# Editing a minibinder against a Bacillota ATPase

The target is an ATPase AAA-type core domain-containing protein from Bacillota.

Target sequence: MSIYKDIQDAFILLPSKYYKLILLVGPIGSGKTQILKKISSDYNYDYINLNLKLSEKLINIPFEERCYYVDDFMEEILSQSKTDVTILDNIEILFAPHLKIDPLKMLKNMSKYKKIITSWGGSYINGILTYAEPGYPEYRRYKKDDLDIIVINVEGGR

Starting binder: FSNKILKVKIYRLSENSYAFETDDGTKYLVTPEGWKQVDEIPESELKELLETLEMNEKTLFILAEMASSSSLLRHIDGEMLREIVKEIQE

The two are predicted to dock like this:
């Protein structure tokens, strides 16, 4: 089954979701950016490189104070998108421990009122969504029952 | 930020840390806890030169910020650094 067919089907389902969020899951280098840029071109959806856009806002903020601004900066970044769906790529910066946020919780909250498809540089296997490895400070683990979002594996995972 | 073009050497120090050294003598340590300017990095810790790139100070700081993510740090190689710097400069 084509990954683009899976994404198209997810777009049809998306308005009925409480959290209007699609995660495109796969390890770094699995082709997520190429897929999202093609979706951007084909649907004319705004594409945001979050690592870049959030870094541009944070470099002017003292390191220890950044956690107080992340929510406002994310709202500013997302507010600049004018299209029905916003594509949010390269989200690794959200996992930085000094920002003191739960990246999935933040993305879910923002997706209540804005349709978002985002890349997730981790894995989704046997109903478990992860980022990084156990023991790393940026490690995150979520069970399927806690997600309430649409998850698509790039490699057709389980 | 200065508009001066710096020649920046980027070294891997460990699985998740890097050193940036500029041709004007400034040195930066980049780790999962963030990045900062440092006075010295011992030569014994400069294990692998990943890439040498030209950039201005603003680009250097944005690159350091992006690279401070632990997951990005574990996967960066020289080709990725070149592509990231190109994107910042666009």
């Amino acid at each position: 089954m084509s990954i683009y067919k899976d994404i198209q089907d997810a777009f049809i389902l998306l308005p009925s979701k409480y959290y209007k969020l699609i995660l495109l899951v796969g390890p770094i280098g699995s082709g997520k950016t190429q897929i999202l840029k093609k979706i951007s071109s084909d649907y004319n959806y705004d594409y945001i490189n979050l690592n870049l856009k959030l870094s541009e806002k944070l470099i002017n903020i003292p390191f220890e104070e950044r956690c107080y601004y992340v929510d406002d900066f994310m709202e500013e970044i997302l507010s600049q998108s004018k299209t029905d769906v916003t594509i949010l790529d390269n989200i690794e910066i959200l996992f930085a421990p000094h920002l003191k946020i739960d990246p999935l919780k933040m993305l879910k909250n923002m997706s209540k009122y804005k349709k978002i498809i985002t890349s997730w540089g981790g894995s989704y296997i046997n109903g478990i969504l992860t980022y990084a490895e156990p023991g790393y400070p940026e490690y995150r683990r979520y069970k399927k029952d806690d997600l309430d979002i649409i998850v698509i594996n790039v490699e057709g995972g389980r | 930020f200065s508009n001066k073009i710096l020649k920046v050497k980027i070294y891997r120090l460990s699985e998740n840390s890097y050193a940036f050294e500029t041709d004007d003598g400034t040195k930066y340590l980049v780790t999962p806890e963030g990045w900062k300017q440092v006075d010295e990095i011992p030569e014994s810790e400069l294990k692998e030169l990943l890439e040498t790139l030209e950039m201005n100070e603003k680009t250097l700081f944005i690159l350091a910020e992006m690279a401070s993510s632990s997951s990005l740090l574990r996967h960066i190689d020289g080709e990725m650094l070149r592509e990231i710097v190109k994107e910042i400069q666009e």

All structures and binding outcomes here are computed predictions, and none comes from an experiment.

## Round 1

Problem: The starting binder is our first reference, the design to beat. In its second helix, Arg74 forms a salt bridge with target Glu138 and rests against Tyr136, while binder His75 touches target Ile28. What happens with methionine in place of Arg74 and valine in place of His75?

Solution: Computed binding goes down, and no reliable bound arrangement emerges. Losing the charge pair is a plausible cause, but the two edits cannot be judged separately.

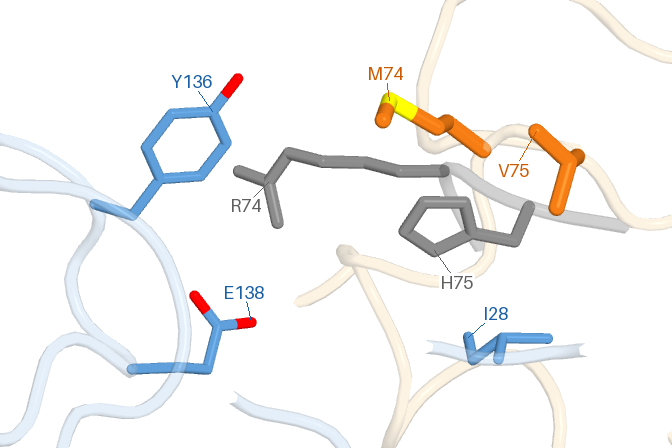
Methionine in place of Arg74 and valine in place of His75, with old side chains gray, new ones orange, and target Ile28, Tyr136 and Glu138 blue. Dashes in these pictures mark polar contacts in a single prediction; the text goes by what most predictions agree on, which may be fewer bonds.

## Round 2

Problem: Ile88, in the binder's third helix, only grazes target Leu52. Does lysine in place of Ile88 matter?

Solution: The edit is predicted to impair binding. The binder cannot be placed with confidence, so contacts offer no explanation.

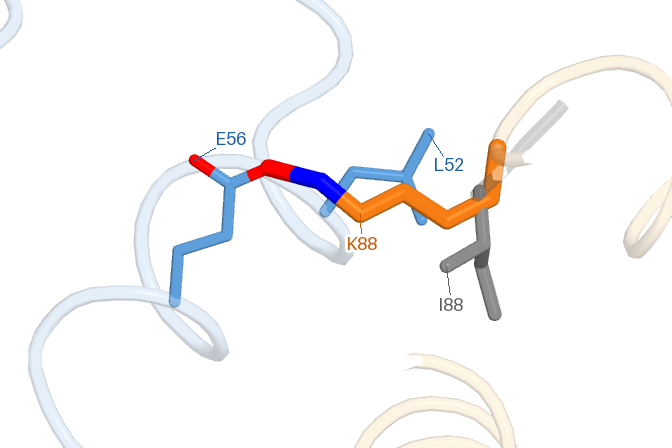
Lysine in place of Ile88, with target Leu52 and Glu56.

## Round 3

Problem: Ser70 opens the binder's second helix, touching target Glu138 and hydrogen bonding to it. What would you expect from proline in place of Ser70?

Solution: Predicted affinity increases greatly, and this becomes the reference. Pro70 gives up the hydrogen bond but lies against target Phe95 and Ala96 as well as Glu138. Binder Ser69 and the Met66 backbone both gain hydrogen bonds to target Asn51. Proline often suits the start of a helix, and its ring probably steadies this junction while covering a nonpolar patch.

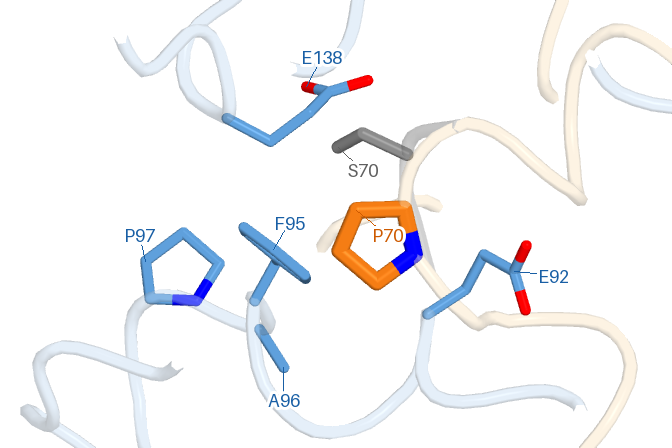
Proline in place of Ser70, with target Phe95, Ala96 and Glu138.

## Round 4

Problem: Next along the binder, Ser71 touches target Tyr131 and hydrogen bonds to Glu138 through both side chain and backbone. How does leucine in place of Ser71 fare?

Solution: Computed binding goes up, and Leu71 joins the reference. It keeps the backbone bond and nestles among target Ile28, Gly121, Tyr131 and Ala132, while binder Arg74 gains a salt bridge to target Glu133. Filling this largely nonpolar pocket apparently outweighs serine's lost side-chain bond.

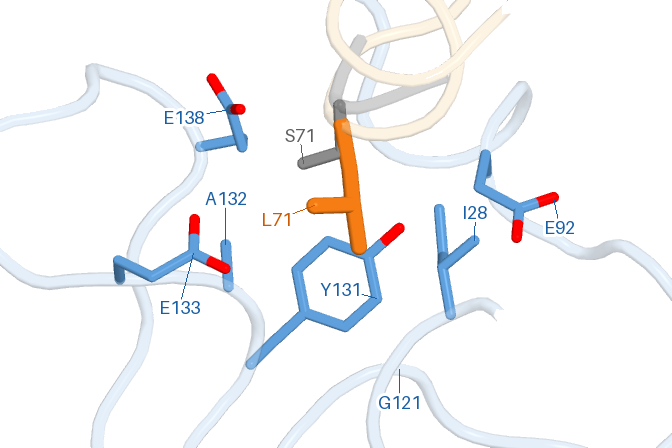
Leucine in place of Ser71, with target Ile28, Gly121, Tyr131 and Ala132.

## Round 5

Problem: Binder His75 leans on the hydrocarbon side chain of target Ile28. What follows from isoleucine in place of His75?

Solution: Predicted affinity decreases sharply. Ile75 still meets target Ile28, but binder Leu71 loses target Gly121, and binder Arg74 loses its bridge to target Glu133. Isoleucine branches close to the backbone and may nudge the helix out of position.

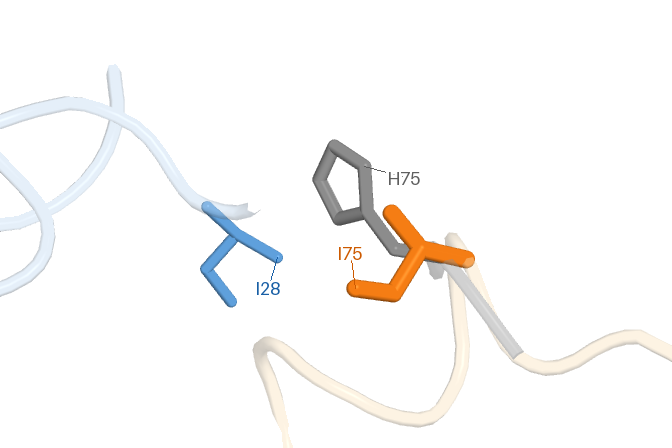
Isoleucine in place of His75, with target Ile28.

## Round 6

Problem: Binder Leu71 contacts target Ile28, Gly121, Tyr131 and Ala132, and its backbone bonds to Glu138. What about an isomer, isoleucine in place of Leu71?

Solution: This is predicted to impair binding severely. Ile71 adds contact with target Glu92 but loses Gly121 and the backbone bond, and the bridge from binder Arg74 to target Glu133 disappears. With size unchanged, the likely cause is shape.

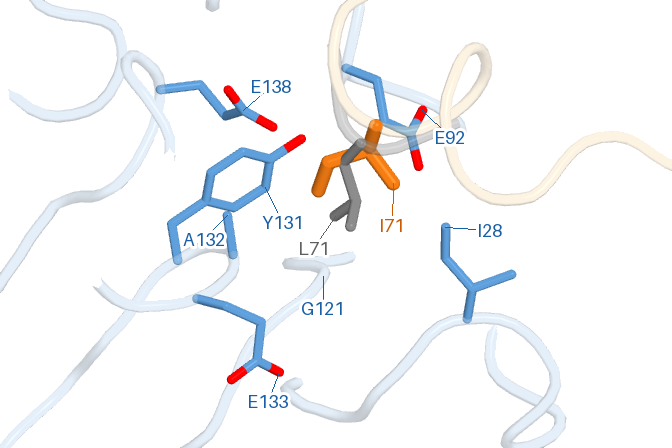
Isoleucine in place of Leu71, with target Ile28, Glu92, Gly121 and Glu138.

## Round 7

Problem: Lys58, in the binder's first helix, just brushes target Ile59. What does asparagine in place of Lys58 do?

Solution: Computed binding goes down. Asn58 makes the same glancing contact, so the interface does not explain the result. Asparagine's lower tendency to form helices may contribute.

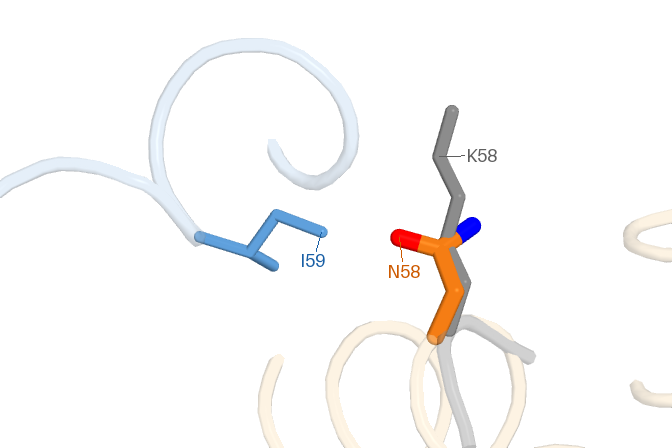
Asparagine in place of Lys58, with target Ile59.

## Round 8

Problem: Glu65, in the binder's first helix, forms a salt bridge with target Arg66 and touches Ser55 and Ile59. Binder His75 meets target Ile28. Suppose we put proline in place of Glu65 and tryptophan in place of His75?

Solution: Predicted affinity decreases steeply, and the binder docks differently. Pro65 contacts target Asn51 and Ile93, while Trp75 finds no lasting partner. Proline removes the charge and may distort the helix, though tryptophan's bulk could also be responsible.

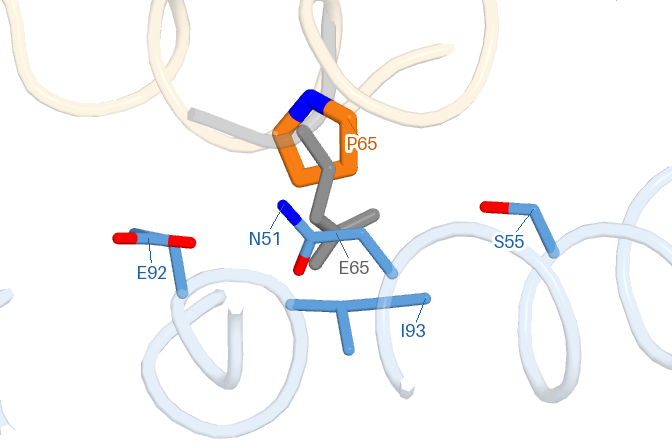
Proline in place of Glu65, with the old binder overlaid on the new pose beside target Asn51, Ser55 and Ile93.

## Round 9

Problem: Glu87, in the binder's third helix, hydrogen bonds to target Asn49 and lies against Leu52. What comes of reversing its charge, with lysine in place of Glu87?

Solution: Computed binding goes down by a wide margin. Lys87 loses those contacts and sits near target Lys37, which suggests repulsion between positive charges. Binder Arg74 also parts from target Glu133.

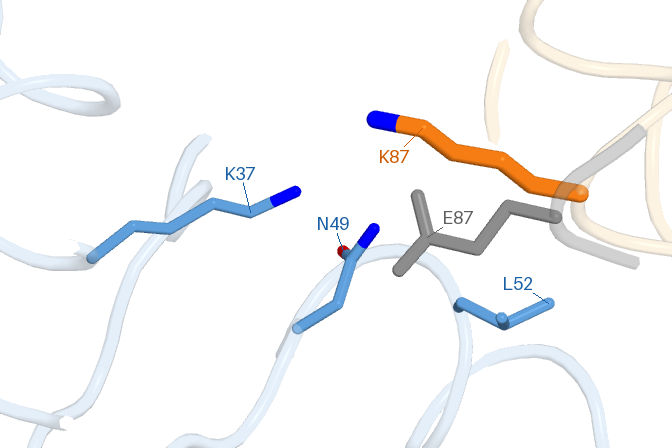
Lysine in place of Glu87, with target Lys37, Asn49 and Leu52.

## Round 10

Problem: Phe1, in the binder's opening loop, touches target Ile59, and binder Leu71 occupies the pocket beside target Tyr131. How do tryptophan in place of Phe1 and glutamine in place of Leu71 compare?

Solution: Predicted affinity is about the same, so the reference stands. Trp1 still touches target Ile59. Gln71 retains target Ile28 and Ala132 and hydrogen bonds to Tyr131 and the Gly121 backbone. Meanwhile, binder Leu72 loses target Glu92, and binder Arg74 loses target Glu133. The new bonds may offset these losses, although neither edit is tested alone.

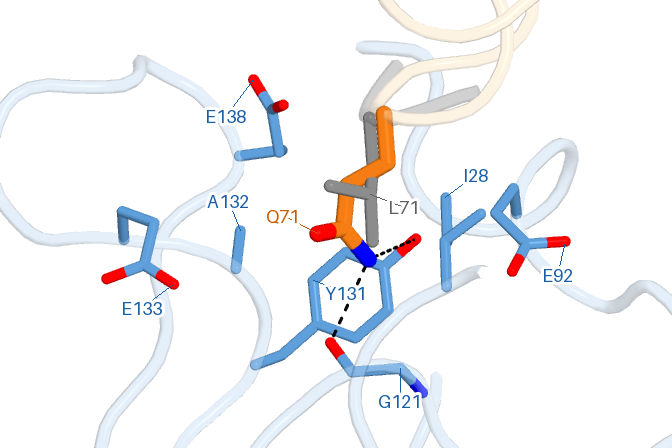
Glutamine in place of Leu71, with target Ile28, Gly121, Tyr131 and Ala132.

## Round 11

Problem: Tyr18, on the binder's second strand, has no consistent target contact. Ser69, in the loop before its second helix, hydrogen bonds to target Asn51 and touches Glu92. What do you expect from leucine in place of Tyr18 and alanine in place of Ser69?

Solution: Together they are predicted to improve binding, and both enter the reference. Leu18 also lacks a steady partner, and Ala69 keeps only target Glu92. Binder Leu71 loses its backbone bond to target Glu138, and binder Leu72 loses target Glu92. These contacts do not explain the gain, and neither edit can take sole credit.

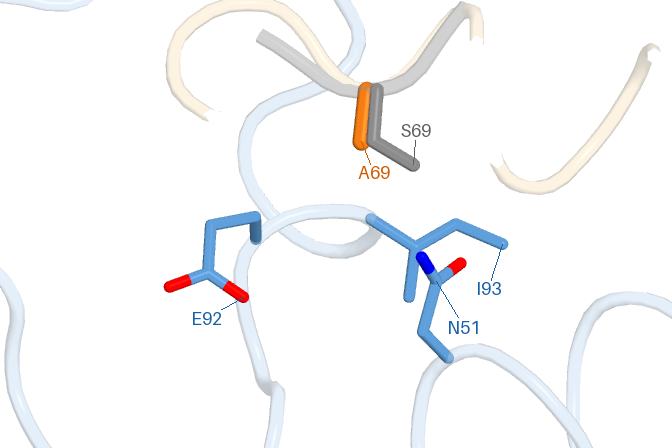
Alanine in place of Ser69, with target Asn51, Glu92 and Ile93.

## Round 12

Problem: Binder Phe1 rests on target Ile59. What does an added hydroxyl do, with tyrosine in place of Phe1?

Solution: Computed binding holds roughly level, and Phe1 stays. Tyr1 hydrogen bonds to target Asn60 instead of resting on Ile59, apparently an even trade.

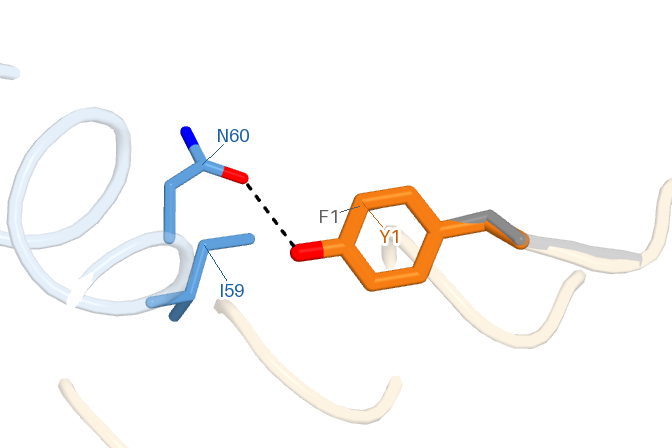
Tyrosine in place of Phe1, with target Ile59 and Asn60.

## Round 13

Problem: In a binder loop, Pro32 skims target Pro97, and its neighbour Glu33 skims target Phe63 and His98. What happens with alanine in place of Pro32 and lysine in place of Glu33?

Solution: Predicted affinity is essentially unchanged, and neither edit is kept. Ala32 still grazes target Pro97, and Lys33 grazes only target Phe63. These positions seem too peripheral to matter much.

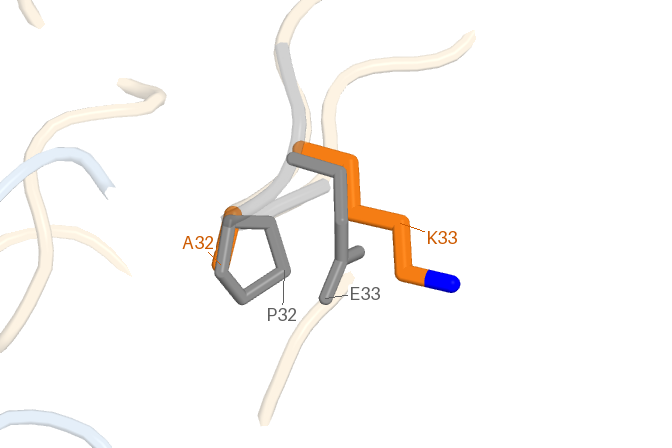
Alanine in place of Pro32 and lysine in place of Glu33, with no target residue near enough to draw.

## Round 14

Problem: In the current reference, Leu71 contacts target Ile28, Glu92, Gly121, Tyr131 and Ala132. How does this pocket respond to lysine in place of Leu71?

Solution: Predicted affinity decreases. Lys71 keeps target Ile28 and Tyr131 and hydrogen bonds to the Gly121 backbone, but leaves Glu92 and Ala132. Binder Glu15 stops packing against target Tyr136, and binder Arg74 loses target Glu133. The new bond probably cannot pay for a looser fit and a partly buried charge.

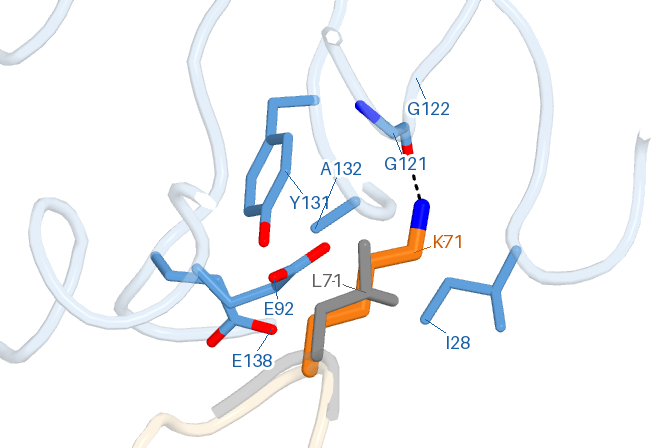
Lysine in place of Leu71, with target Ile28, Glu92, Gly121 and Tyr131.

## Round 15

Problem: Binder Phe1 meets target Ile59, and binder Ala69 meets target Glu92. What results from isoleucine in place of Phe1 and glycine in place of Ala69?

Solution: The pair is predicted to impair binding. Ile1 holds no stable contact, Gly69 scarcely reaches target Glu92, and the bridge from binder Arg74 to target Glu133 is lost. Reduced packing at either site, or a floppier loop, could account for it.

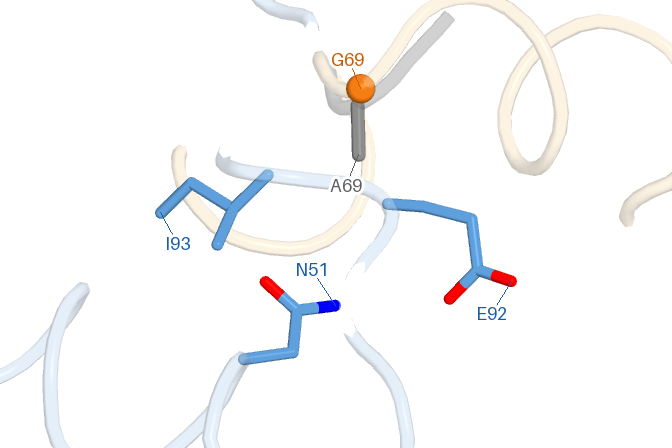
Glycine in place of Ala69, with target Asn51, Glu92 and Ile93.

## Round 16

Problem: Return to binder Leu71, seated among target Ile28, Glu92, Gly121, Tyr131 and Ala132. What about a larger residue, tyrosine in place of Leu71?

Solution: Computed binding hardly moves, and the reference keeps leucine. Tyr71 leaves target Glu92 but retains the other partners, reaches Glu133 and Glu138, and hydrogen bonds to the Ile28 backbone. Its own backbone bonds to target Glu138. Binder Leu72 regains target Glu92, and binder His75 bonds to target Glu133. The cost of burying polar groups may cancel these gains.

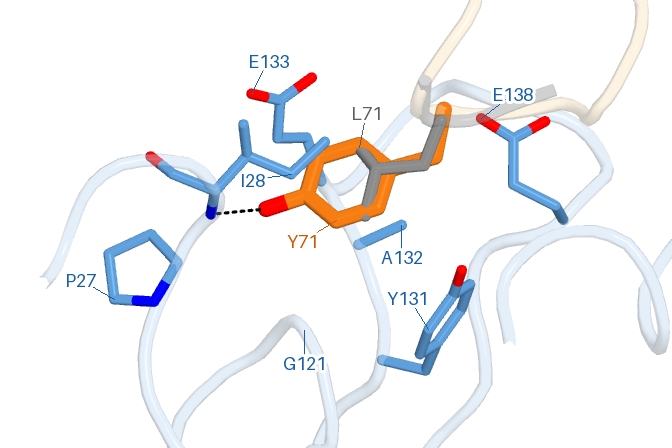
Tyrosine in place of Leu71, with target Ile28, Gly121, Tyr131 and Glu133.

## Round 17

Problem: Binder Glu65 pairs with target Arg66 and touches Ser55 and Ile59, while binder Leu71 fills its pocket. Where do glutamine in place of Glu65 and phenylalanine in place of Leu71 take us?

Solution: Computed binding goes down. Gln65 trades the salt bridge for hydrogen bonds to target Arg66 and His98, and Phe71 retains only target Ile28 and Glu92. Other contacts shift too: binder Pro70 exchanges target Phe95 for Pro97, and binder Met66 loses its bond to target Asn51. Either the missing charge or the poorly filled pocket could be responsible.

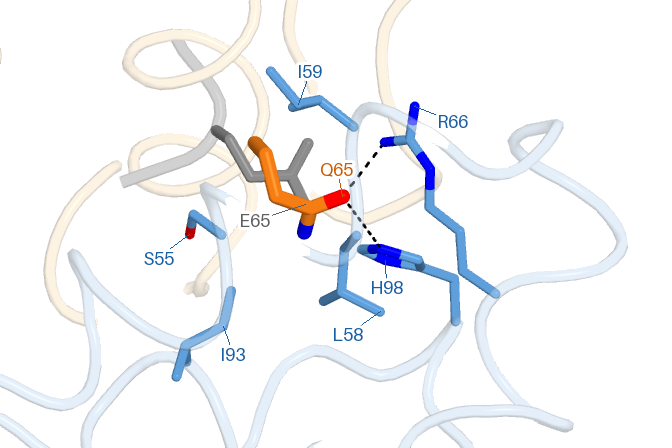
Glutamine in place of Glu65, with target Ser55, Arg66 and His98.

## Round 18

Problem: Met66, in the binder's first helix, lies against target Asn51 and Leu52 and bonds to Asn51 through its backbone. What is the effect of glycine in place of Met66?

Solution: Predicted affinity decreases greatly. The binder adopts another pose, with Gly66 only faintly touching target residues such as Phe63, Ala96 and His98. Glycine probably both removes a nonpolar anchor and loosens the helix.

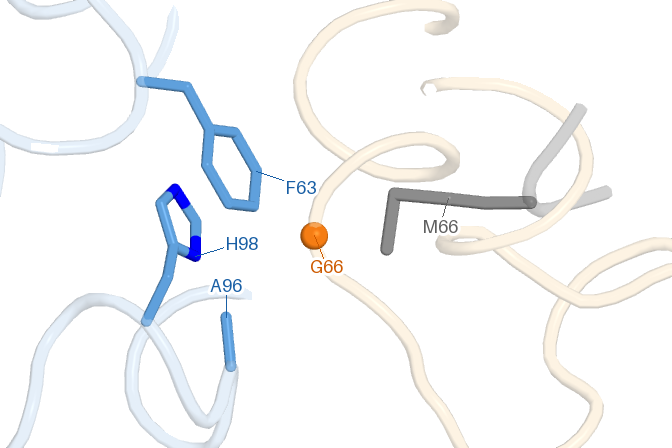
Glycine in place of Met66, with the old binder overlaid on the new pose beside target Phe63, Ala96 and His98.

## What this target wants from a binder

The best design is the reference from round 11, carrying Leu18, Ala69, Pro70 and Leu71. Its predicted binding is far better than the starting binder's, and its interface is modelled with confidence.

Final binder: FSNKILKVKIYRLSENSLAFETDDGTKYLVTPEGWKQVDEIPESELKELLETLEMNEKTLFILAEMASAPLLLRHIDGEMLREIVKEIQE

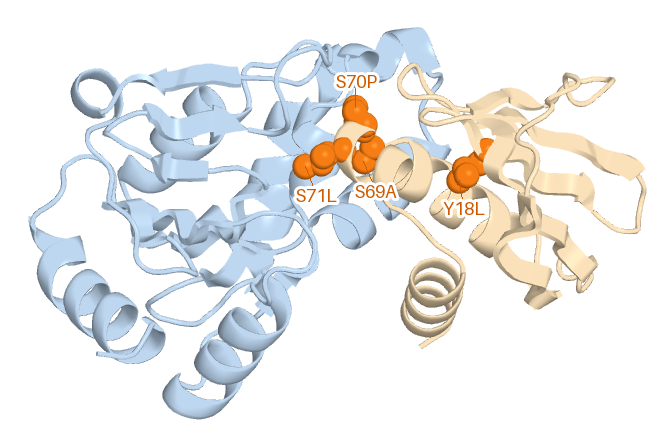
The whole final complex, with the target pale blue, the binder pale orange and the side chains that differ from the start as orange spheres.

The predictions favor a second helix that opens with proline at binder position 70, against target Phe95 and Ala96, followed by leucine at 71 in the pocket by target Ile28 and Tyr131. Tyrosine does about as well at 71, as does glutamine alongside binder Trp1. All three reach both Gly121 and Ala132 of the target, which the less favored serine, isoleucine and lysine do not. Further along, the preferred binder keeps Arg74, pairing with target Glu133 and Glu138, and histidine at 75, against target Ile28.

Elsewhere, the models favor methionine at binder position 66, on target Asn51 and Leu52, and glutamate at 87, bonded to target Asn49. Support for glutamate at 65, facing target Arg66, for an aromatic residue at 1, and for binder Leu18 with Ala69 rests on paired edits and is less certain.

The predictions argue against glycine at binder position 66, isoleucine at 75, lysine at 87, and proline at 65 combined with tryptophan at 75. They also disfavor asparagine at 58 and lysine at 88, so even a residue that hardly meets the target can matter to computed binding.